# Fitting a helical minibinder to the peptidase YgaJ

The site on the putative peptidase YgaJ from Actinomycetes poses a mixed chemical problem. Phenylalanine rings project from loops, a helix offers small hydrophobic side chains, and polar and charged groups lie among them. A binder has to cover the greasy surfaces while compensating any polar group that it pulls away from water.

The target sequence is: MTGTPTIALLGGGFSDDPDTLLDDYVLERAGRTRPKVCFLPTASGDAPGYIEAFHTAFAPRACEKSHLELFRRTVTDLRPFVLSQDIVYVGGGNTANMLAVWRVHGLDAILREAYEAGVVLCGISAGACCWFESAYSDSFGPPVPLADGLGLLPGSLCPHYDSEPERRPGYRAAVNARALPGGWAVDDGAAGLFADGRLVDVVTRTPGATLRRVDIGEDGSVGEVAQAARTLGRQRRAPGQPARRQLRSRSRD

The starting binder, a 63-residue miniprotein that meets the site with two helices, is: HHSDGGDTDADRAERQAKIAALQKVVNRHQKPAKRSDVSKEEKADFRNQIELLEDLIADVAAQ

Structure prediction before any mutation:
């Protein structure tokens, strides 16, 4: 029996957060004691340091971890590999590059199949943007509309909404001009869970951070509605848990 | 060495379509002038990602 198609948009995670709250939230979505988690570092160019950071961060977790390199592909049959996962975790970086590389390998179609089969999809920055029809993306310089996302979720996405000062005015202007469809803006520290294409949960590790709906209102101009968010509990770091530091701008989207 | 025309003309056409799609992204990265507003570190990272895409194009073409 297939599970409900599920996507989690992450405003953080192991690469950016000093705690494990968002990654634990994602791990819980699989509904398994030791979920199989595959990291896709494609948006970074399969950066070795990013791959190492994932494996270090997830080593103390109750999961079976792996990663998939696509610039120098080592897995011959991608479809059974991806379909056997409980979670596919997509890292940040360059959204346009990632989508082009995925399409070379037919991974775009495989990810759609995995999604429909109930593999939990998630990601940060580029890894959040890719699930939508379009995004407000800095793939080619300062952020501009980027079309031709995977379209598993309708509309558009803007990451880093509260932390990169050009994001809020630029995204709102793009939606207002109809250069992008209405969509979601994600603050750093927040996560949104979509089930069957509908937002069903919003959580945050940082008070004030949330997801925001950005869309054309009845008066024909752009509006913005903050979603109610549940604050994740503060946790002591478990013994052996790596202390991940500082929010770096590794995730440019 | 190139594959011997792949298995079919359809396989060759698919490979060429993949190369064209990757090349389109590479070409868009090479827009002039707008790169002057980025740091030297950002320019080096940008160039590295283009090289990775070009290497992938070459790998697909060699199949």
């Amino acid at each position: 029996m297939t599970g409900t198609p599920t996507i989690a948009l992450l405003g953080g995670g192991f690469s950016d957060d000093p705690d494990t709250l968002l990654d634990d939230y994602v791990l819980e979505r699989a509904g398994r004691t030791r979920p199989k988690v595959c990291f896709l570092p494609t948006a970074s160019g399969d950066a070795p340091g990013y791959i190492e950071a994932f494996h270090t961060a997830f080593a103390p977790r109750a999961c079976e971890k792996s990663h998939l390199e696509l610039f120098r592909r080592t897995v011959t049959d991608l479809r059974p590999f991806v379909l056997s996962q409980d979670i596919v975790y997509v890292g940040g970086g360059n959204t346009a590059n990632m989508l082009a590389v995925w399409r070379v390998h037919g991974l775009d179609a495989i990810l759609r199949e995995a999604y429909e089969a109930g593999v939990v999809l998630c990601g940060i920055s580029a890894g959040a943007c890719c699930w939508f029809e379009s995004a407000y993306s800095d793939s080619f310089g300062p952020p501009v509309p980027l079309a031709d996302g995977l379209g598993l979720l309708p509309g558009s996405l803007c990451p880093h909404y509260d932390s990169e000062p050009e994001r809020r005015p630029g995204y709102r202007a793009a939606v207002n001009a109809r250069a992008l469809p209405g969509g979601w803006a994600v603050d750093d520290g927040a996560a949104g869970l979509f089930a069957d294409g509908r937002l069903v949960d919003v959580v945050t590790r940082t008070p004030g951070a949330t997801l925001r709906r950005v869309d054309i209102g009845e008066d024909g101009s752009v509006g913005e509605v903050a979603q109610a968010a549940r604050t994740l509990g503060r946790q002591r770091r478990a013994p052996g848990q790596p202390a991940r530091r500082q929010l770096r701008s590794r995730s440019r989207d | 060495h190139h594959s011997d025309g792949g298995d079919t003309d359809a396989d060759r056409a698919e490979r060429q379509a993949k190369i064209a799609a990757l090349q389109k992204v590479v070409n868009r990265h090479q827009k002039p002038a707008k790169r002057s507003d980025v740091s030297k570190e950002e320019k080096a990272d940008f160039r590295n990602q283009i090289e990775l895409l070009e290497d992938l194009i070459a790998d697909v073409a060699a199949q």

Every structure and outcome here is a computed prediction, with no binding experiment behind it. Each mutant is made from the running best and compared with it, and all mutations are in the binder.

## 1. What does His29Trp/Val60Trp do?

On the binder's first helix, His29 hydrogen-bonds to target Asn97 and rests against target Phe140. Val60, on the second helix, only grazes target Val104. The pair is predicted to destabilize the complex severely.

No reliable binding arrangement emerges. Losing the histidine's hydrogen bond or having to fit two large rings could each be responsible.

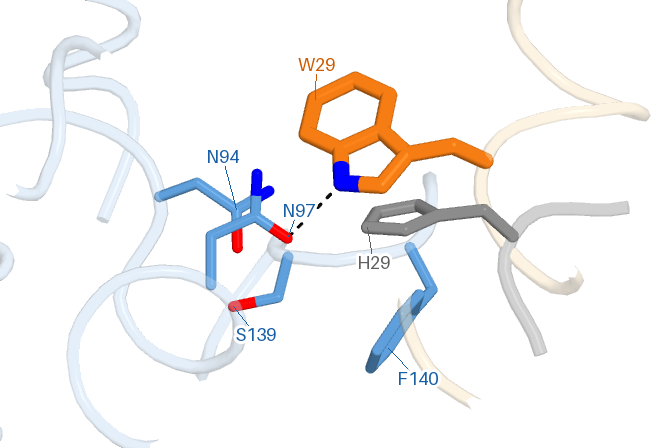
His29Trp near target Asn94, Asn97, Ser139 and Phe140, with the old side chain gray, the new one orange and target residues blue. These views use one predicted model apiece and draw its polar contacts as dashes; the text goes by what most predictions agree on, which may be fewer bonds.

## 2. How does Arg28Phe fare?

Arg28, in the binder's first helix, lies against target Phe140. Exchanging it for phenylalanine gives a predicted loss.

The new ring still meets Phe140, so the contacts offer little explanation. A rigid, bulky aromatic may suit this spot less well than a flexible chain.

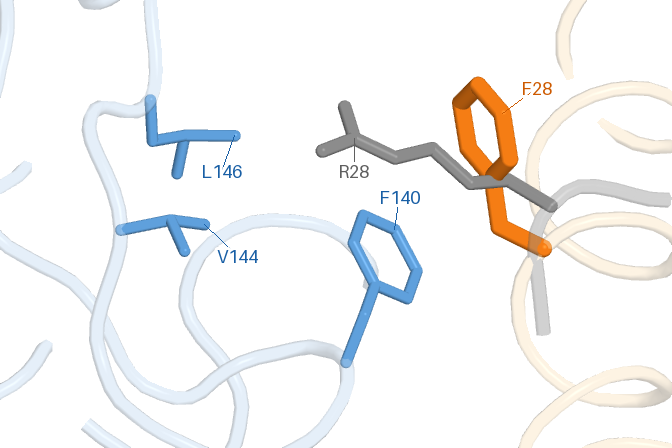
Arg28Phe beside target Phe140, Val144 and Leu146.

## 3. What follows from Arg35Gly/Leu52Glu?

Arg35, in the binder's loop, brushes target Phe140 and Gly141, while Leu52 in the second helix covers target Gly45 and Phe71. The result is a large predicted loss.

Gly35 has no lasting contact, and Glu52 keeps only Phe71. Placing a carboxylate against a nonpolar patch is probably costly, though a looser loop may contribute.

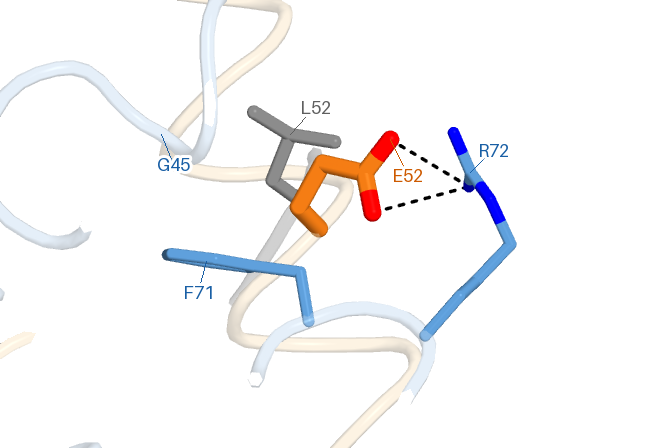
Leu52Glu with target Gly45, Phe71 and Arg72.

## 4. What happens with Leu52Ala/Asp59Glu?

Binder Leu52 again starts on target Gly45 and Phe71, and Asp59, farther along the second helix, just reaches Phe71. These mutations are predicted to destabilize the complex.

Ala52 touches Phe71 but no longer Gly45, and Glu59 only skims target Phe71 and Arg72. Both replacements at position 52 shrink its coverage, suggesting that leucine's size and shape matter, although neither is tested alone.

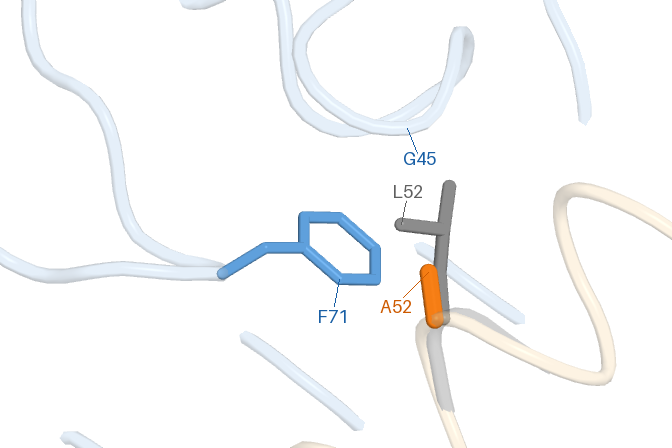
Leu52Ala facing target Gly45 and Phe71.

## 5. Where does Glu42Leu/Gln49Gly lead?

Both positions are on the binder's second helix, where Glu42 has no regular partner and Gln49 hydrogen-bonds to target Asn97. The predicted loss is large.

The binder cannot be placed with confidence. Glycine removes the hydrogen-bonding side chain and tends to weaken helices, which is a plausible cause, but Leu42 may share the blame.

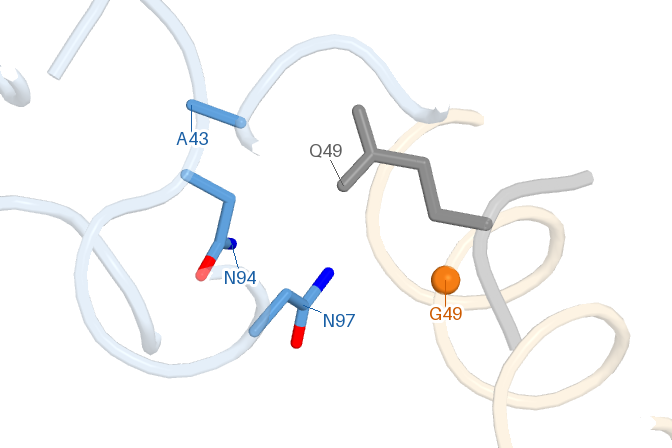
Gln49Gly near target Ala43, Asn94 and Asn97.

## 6. What is the effect of Arg28Asn/Asp55Tyr?

Binder Arg28 leans on target Phe140, whereas Asp55 in the second helix makes no consistent contact. Together the mutations bring a predicted loss.

Asn28 stays on Phe140, Tyr55 lies against target Arg72 and hydrogen-bonds to it, and binder Phe46 now meets Phe140. The contacts do not explain the result, a reminder that a busier interface need not be a more favorable one.

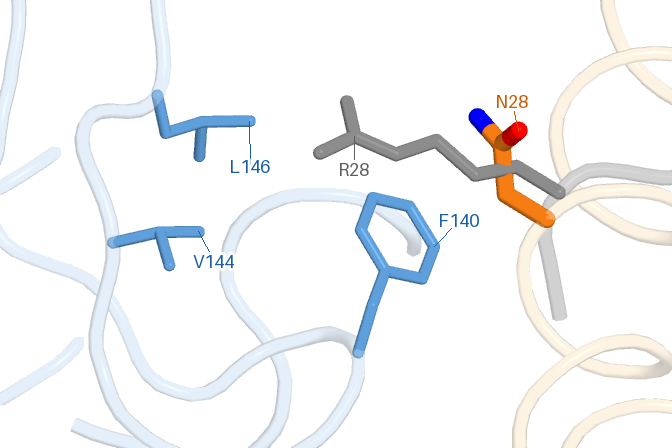
Arg28Asn alongside target Phe140, Val144 and Leu146.

## 7. How does the complex respond to Gln49Asn/Leu56Arg?

In the second helix, Gln49 bonds to target Asn97 and Leu56 sits on target Val101. This mutant is predicted to destabilize the complex greatly.

It yields no dependable pose. Asparagine may place its amide poorly, and arginine brings a charge to a hydrophobic contact; the two effects cannot be separated here.

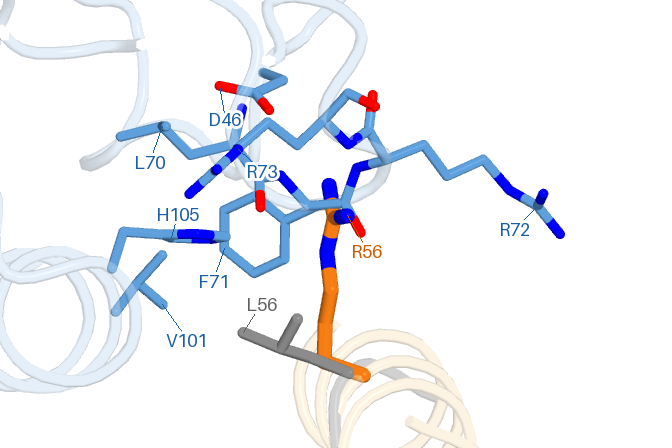
Leu56Arg, laid onto the earlier design's pose, among target residues including Phe71, Arg72, Val101 and His105.

## 8. What does Gln49Asp change?

The binder amide that hydrogen-bonds to target Asn97 becomes a shorter, negatively charged side chain. This is predicted to stabilize the complex, and the mutant becomes the running best.

Asp49 keeps the Asn97 hydrogen bond and adds a salt bridge to target Arg250. Binder Asp45 also engages Arg250, through a salt bridge and a backbone hydrogen bond, and binder Pro32 settles on target Phe140. The likely advantage is that one carboxylate can serve both a neutral donor and a positive neighbor.

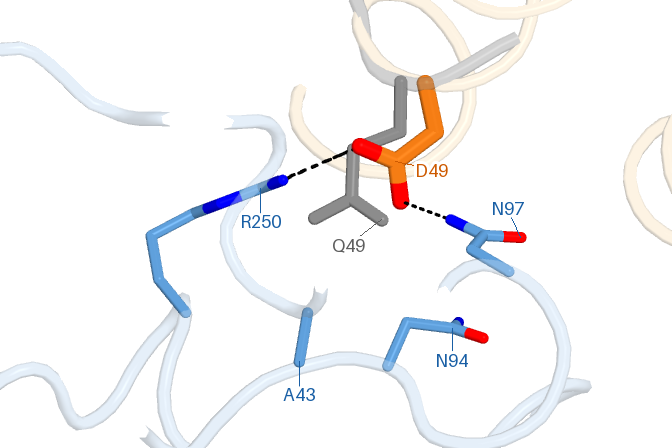
Gln49Asp with target Ala43, Asn94, Asn97 and Arg250.

## 9. What comes of Asp49Ile/Leu56Glu?

Binder Asp49 now links target Asn97 and Arg250, while Leu56 covers target Val101. Replacing both produces a predicted loss.

The binder adopts a different pose, with Ile49 against target Phe71 and Asn97, and Glu56 against Val104. Making a polar position greasy and a greasy one charged probably spoils the match to the original surface.

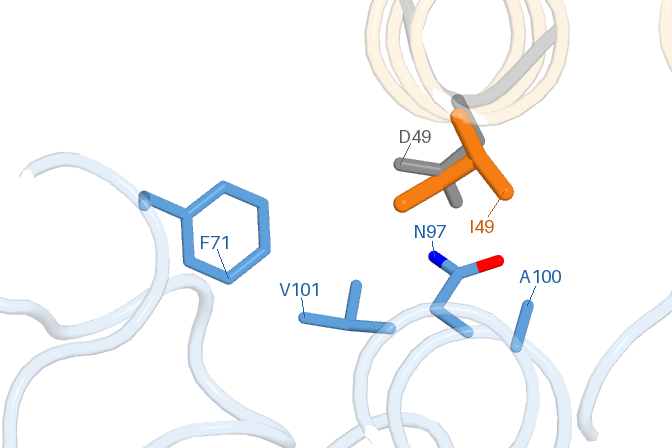
Asp49Ile, with the old binder laid onto the new pose, near target Phe71, Asn97, Ala100 and Val101.

## 10. How does Asp49Ala compare?

This mutation removes only the carboxylate that joins target Asn97 and Arg250. A large predicted loss follows.

Ala49 scarcely reaches Asn97. Binder Asp45 also loses its bonds to Arg250, and binder Phe46 leaves target Ser139. Since alanine is comfortable in helices, the cost most likely comes from the missing polar interactions, which may also position neighboring residues.

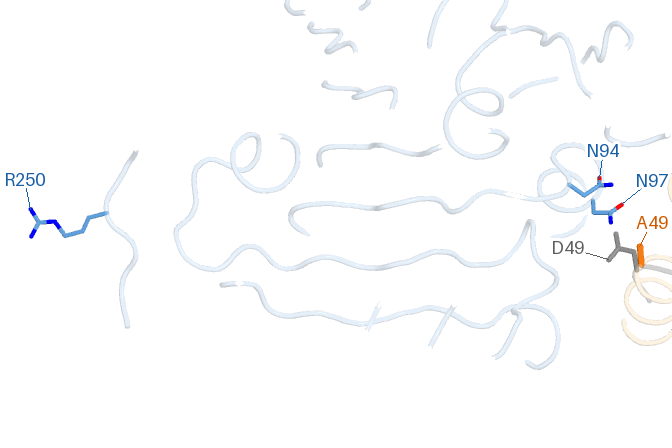
Asp49Ala beside target Asn94, Asn97 and Arg250.

## 11. What about Arg28Lys?

The binder arginine on target Phe140 gives way to another long, positive side chain. Predicted stability is essentially unchanged, so the running best keeps Arg28.

Lys28 preserves the Phe140 contact, as its similar chemistry would suggest. Binder Asp45 loses its salt bridge and backbone hydrogen bond to target Arg250, hinting that those particular bonds are dispensable.

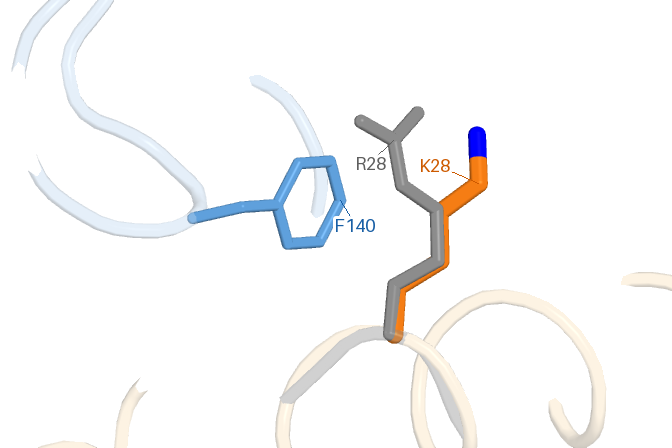
Arg28Lys next to target Phe140.

## 12. What does Arg28Val/Asp45Gly bring?

Binder Arg28 contacts target Phe140, and Asp45 in the second helix both lies against and bonds to target Arg250. The combination is predicted to destabilize the complex sharply.

Val28 remains on Phe140, but Gly45 hardly meets Arg250. Given the previous mutant, the lost bonds alone seem an insufficient reason. Lost packing may matter, as may the weaker helix-forming tendency of both glycine and valine.

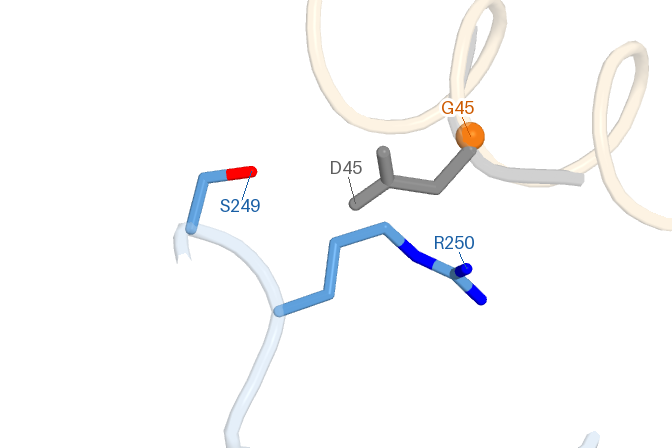
Asp45Gly near target Ser249 and Arg250.

## 13. How does Leu53Gln/Val60Trp turn out?

These second-helix residues touch the target only lightly, Leu53 at Phe71, Asn97 and Val101, and Val60 at Val104. Changing them gives a large predicted loss.

No trustworthy pose is found. Leu53 may support the binder's own fold, or tryptophan may be too large at position 60. Both mutants containing Trp60 fare badly, but each carries another mutation.

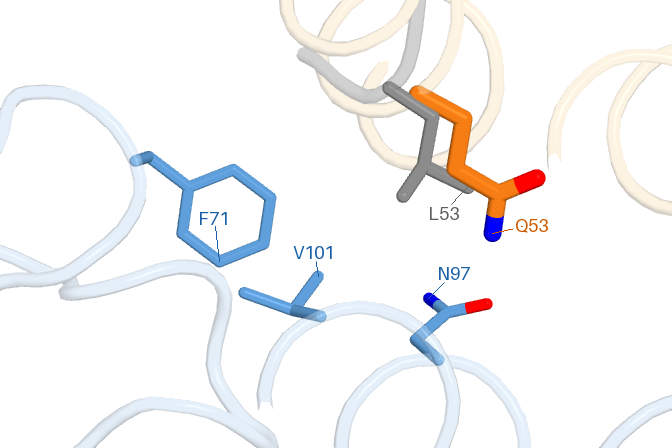
Leu53Gln, laid onto the earlier design's pose, with target Phe71, Asn97 and Val101.

## 14. What results from Arg28Lys/Glu42Lys?

In the running best, Arg28 rests on target Phe140 and Glu42 forms a salt bridge with target Arg252. The outcome is a predicted gain, and both mutations are carried forward.

Lys28 holds the Phe140 contact, while Lys42 pairs with a new partner, target Asp138. Binder Asp45 gives up its backbone hydrogen bond to target Arg250. Because Arg28Lys alone is neutral, the charge reversal at position 42 probably supplies the gain, perhaps because Asp138 is the better-placed partner.

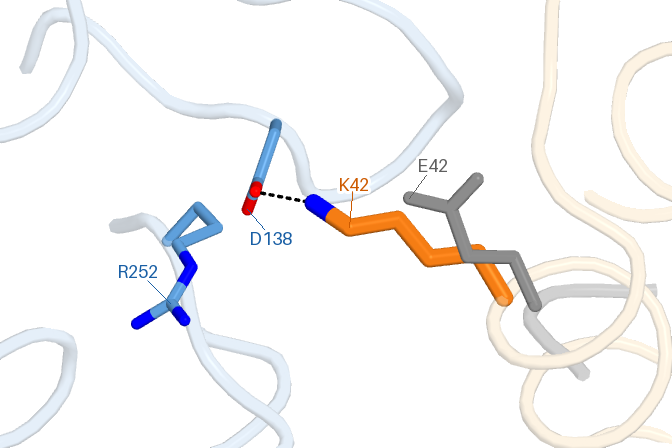
Glu42Lys with target Asp138 and Arg252.

## 15. Where does Lys28Phe/Pro32Leu leave the complex?

Lys28 and Pro32, a turn apart on the binder's first helix, both touch target Phe140. These larger hydrophobic replacements are predicted to destabilize the complex.

Both new side chains reach Phe140, but binder Val25 and His29 lose contact with it. The added bulk seems to displace existing packing, consistent with the earlier result for phenylalanine at position 28.

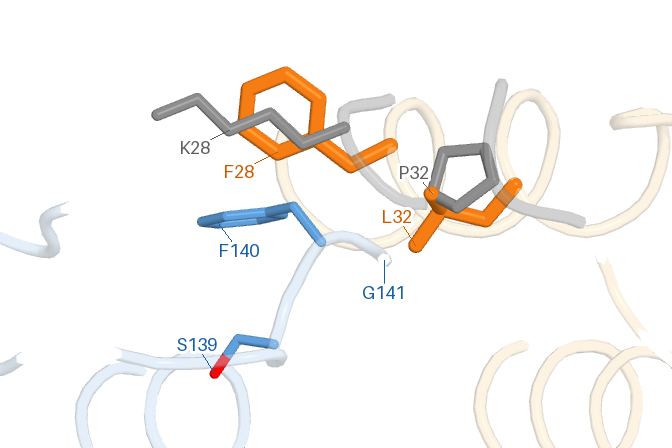
Lys28Phe/Pro32Leu around target Ser139, Phe140 and Gly141.

## 16. What does Lys31Ala/Pro32Gly do?

Near the end of the first helix, Lys31 has no persistent target contact and Pro32 lies on target Phe140. The pair is predicted to stabilize the complex and joins the running best.

Ala31 stays clear of the target, and Gly32 merely grazes Phe140. Elsewhere, binder Asp37 meets target Pro142, and Lys42 presses against target Asp138 and hydrogen-bonds to its backbone. A more adaptable helix end may let the adjoining loop settle closer, though neither mutation can be credited alone.

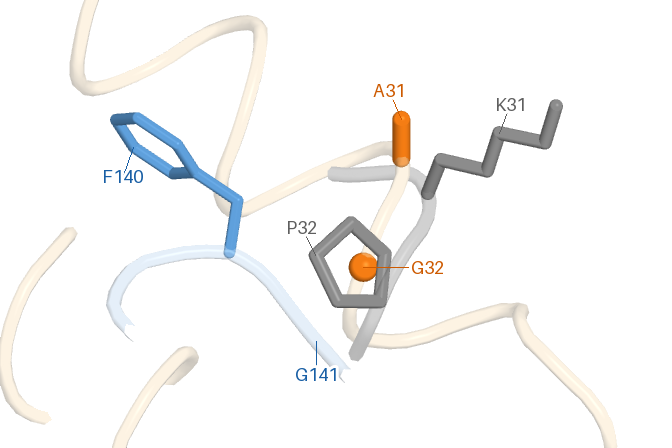
Lys31Ala/Pro32Gly beside target Phe140 and Gly141.

## 17. How does Lys28Ala fare?

The binder lysine lying on target Phe140 is trimmed to a methyl group. The prediction shows no appreciable gain or loss, and Lys28 stays.

Ala28 still contacts Phe140. In this design, then, the position appears to need neither a positive charge nor a long chain.

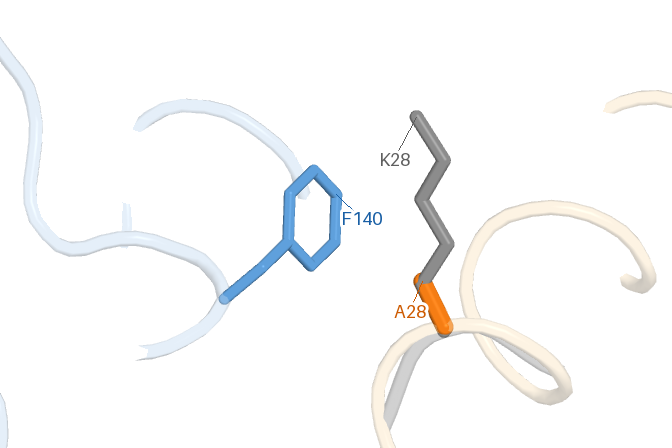
Lys28Ala next to target Phe140.

## What does YgaJ want from a binder?

The overall best is mutant 16, which carries Arg28Lys/Lys31Ala/Pro32Gly/Glu42Lys/Gln49Asp and shows a large predicted gain over the start, with a confidently modelled interface.

Its sequence is: HHSDGGDTDADRAERQAKIAALQKVVNKHQAGAKRSDVSKEKKADFRNDIELLEDLIADVAAQ

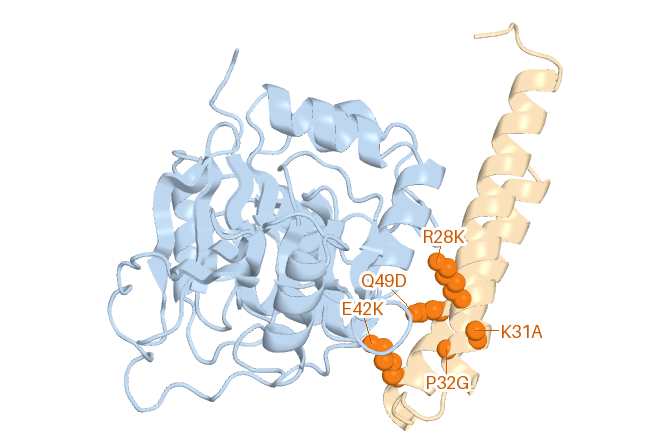
The final complex, with the target pale blue, the binder pale orange and side chains that differ from the start as orange spheres.

The predictions favor charges matched to specific partners. The clearest case is aspartate at binder position 49, which joins target Asn97 and Arg250, with binder Asp45 also lying against that arginine. Lysine is favored at position 42, facing target Asp138.

Around these, the models favor moderately sized hydrophobic side chains: binder Leu52 on target Gly45 and Phe71, and Leu56 on target Val101. Binder His29 connects target Asn97 and Phe140. Support for these three comes only from paired mutations. Other contacts are never varied: binder Val25 and Phe46 flank Phe140, Leu22 covers target Ala100 and Val104, and Lys18 hydrogen-bonds to the Val104 backbone.

Near Phe140, the predictions accept arginine, lysine or alanine at binder position 28 and favor the small Ala31/Gly32 pair. They disfavor phenylalanine at 28 and removal of the carboxylate at 49. With the caution due to paired mutations, they also argue against charges at 52 or 56, tryptophan at 29 or 60, and glycine within the second helix.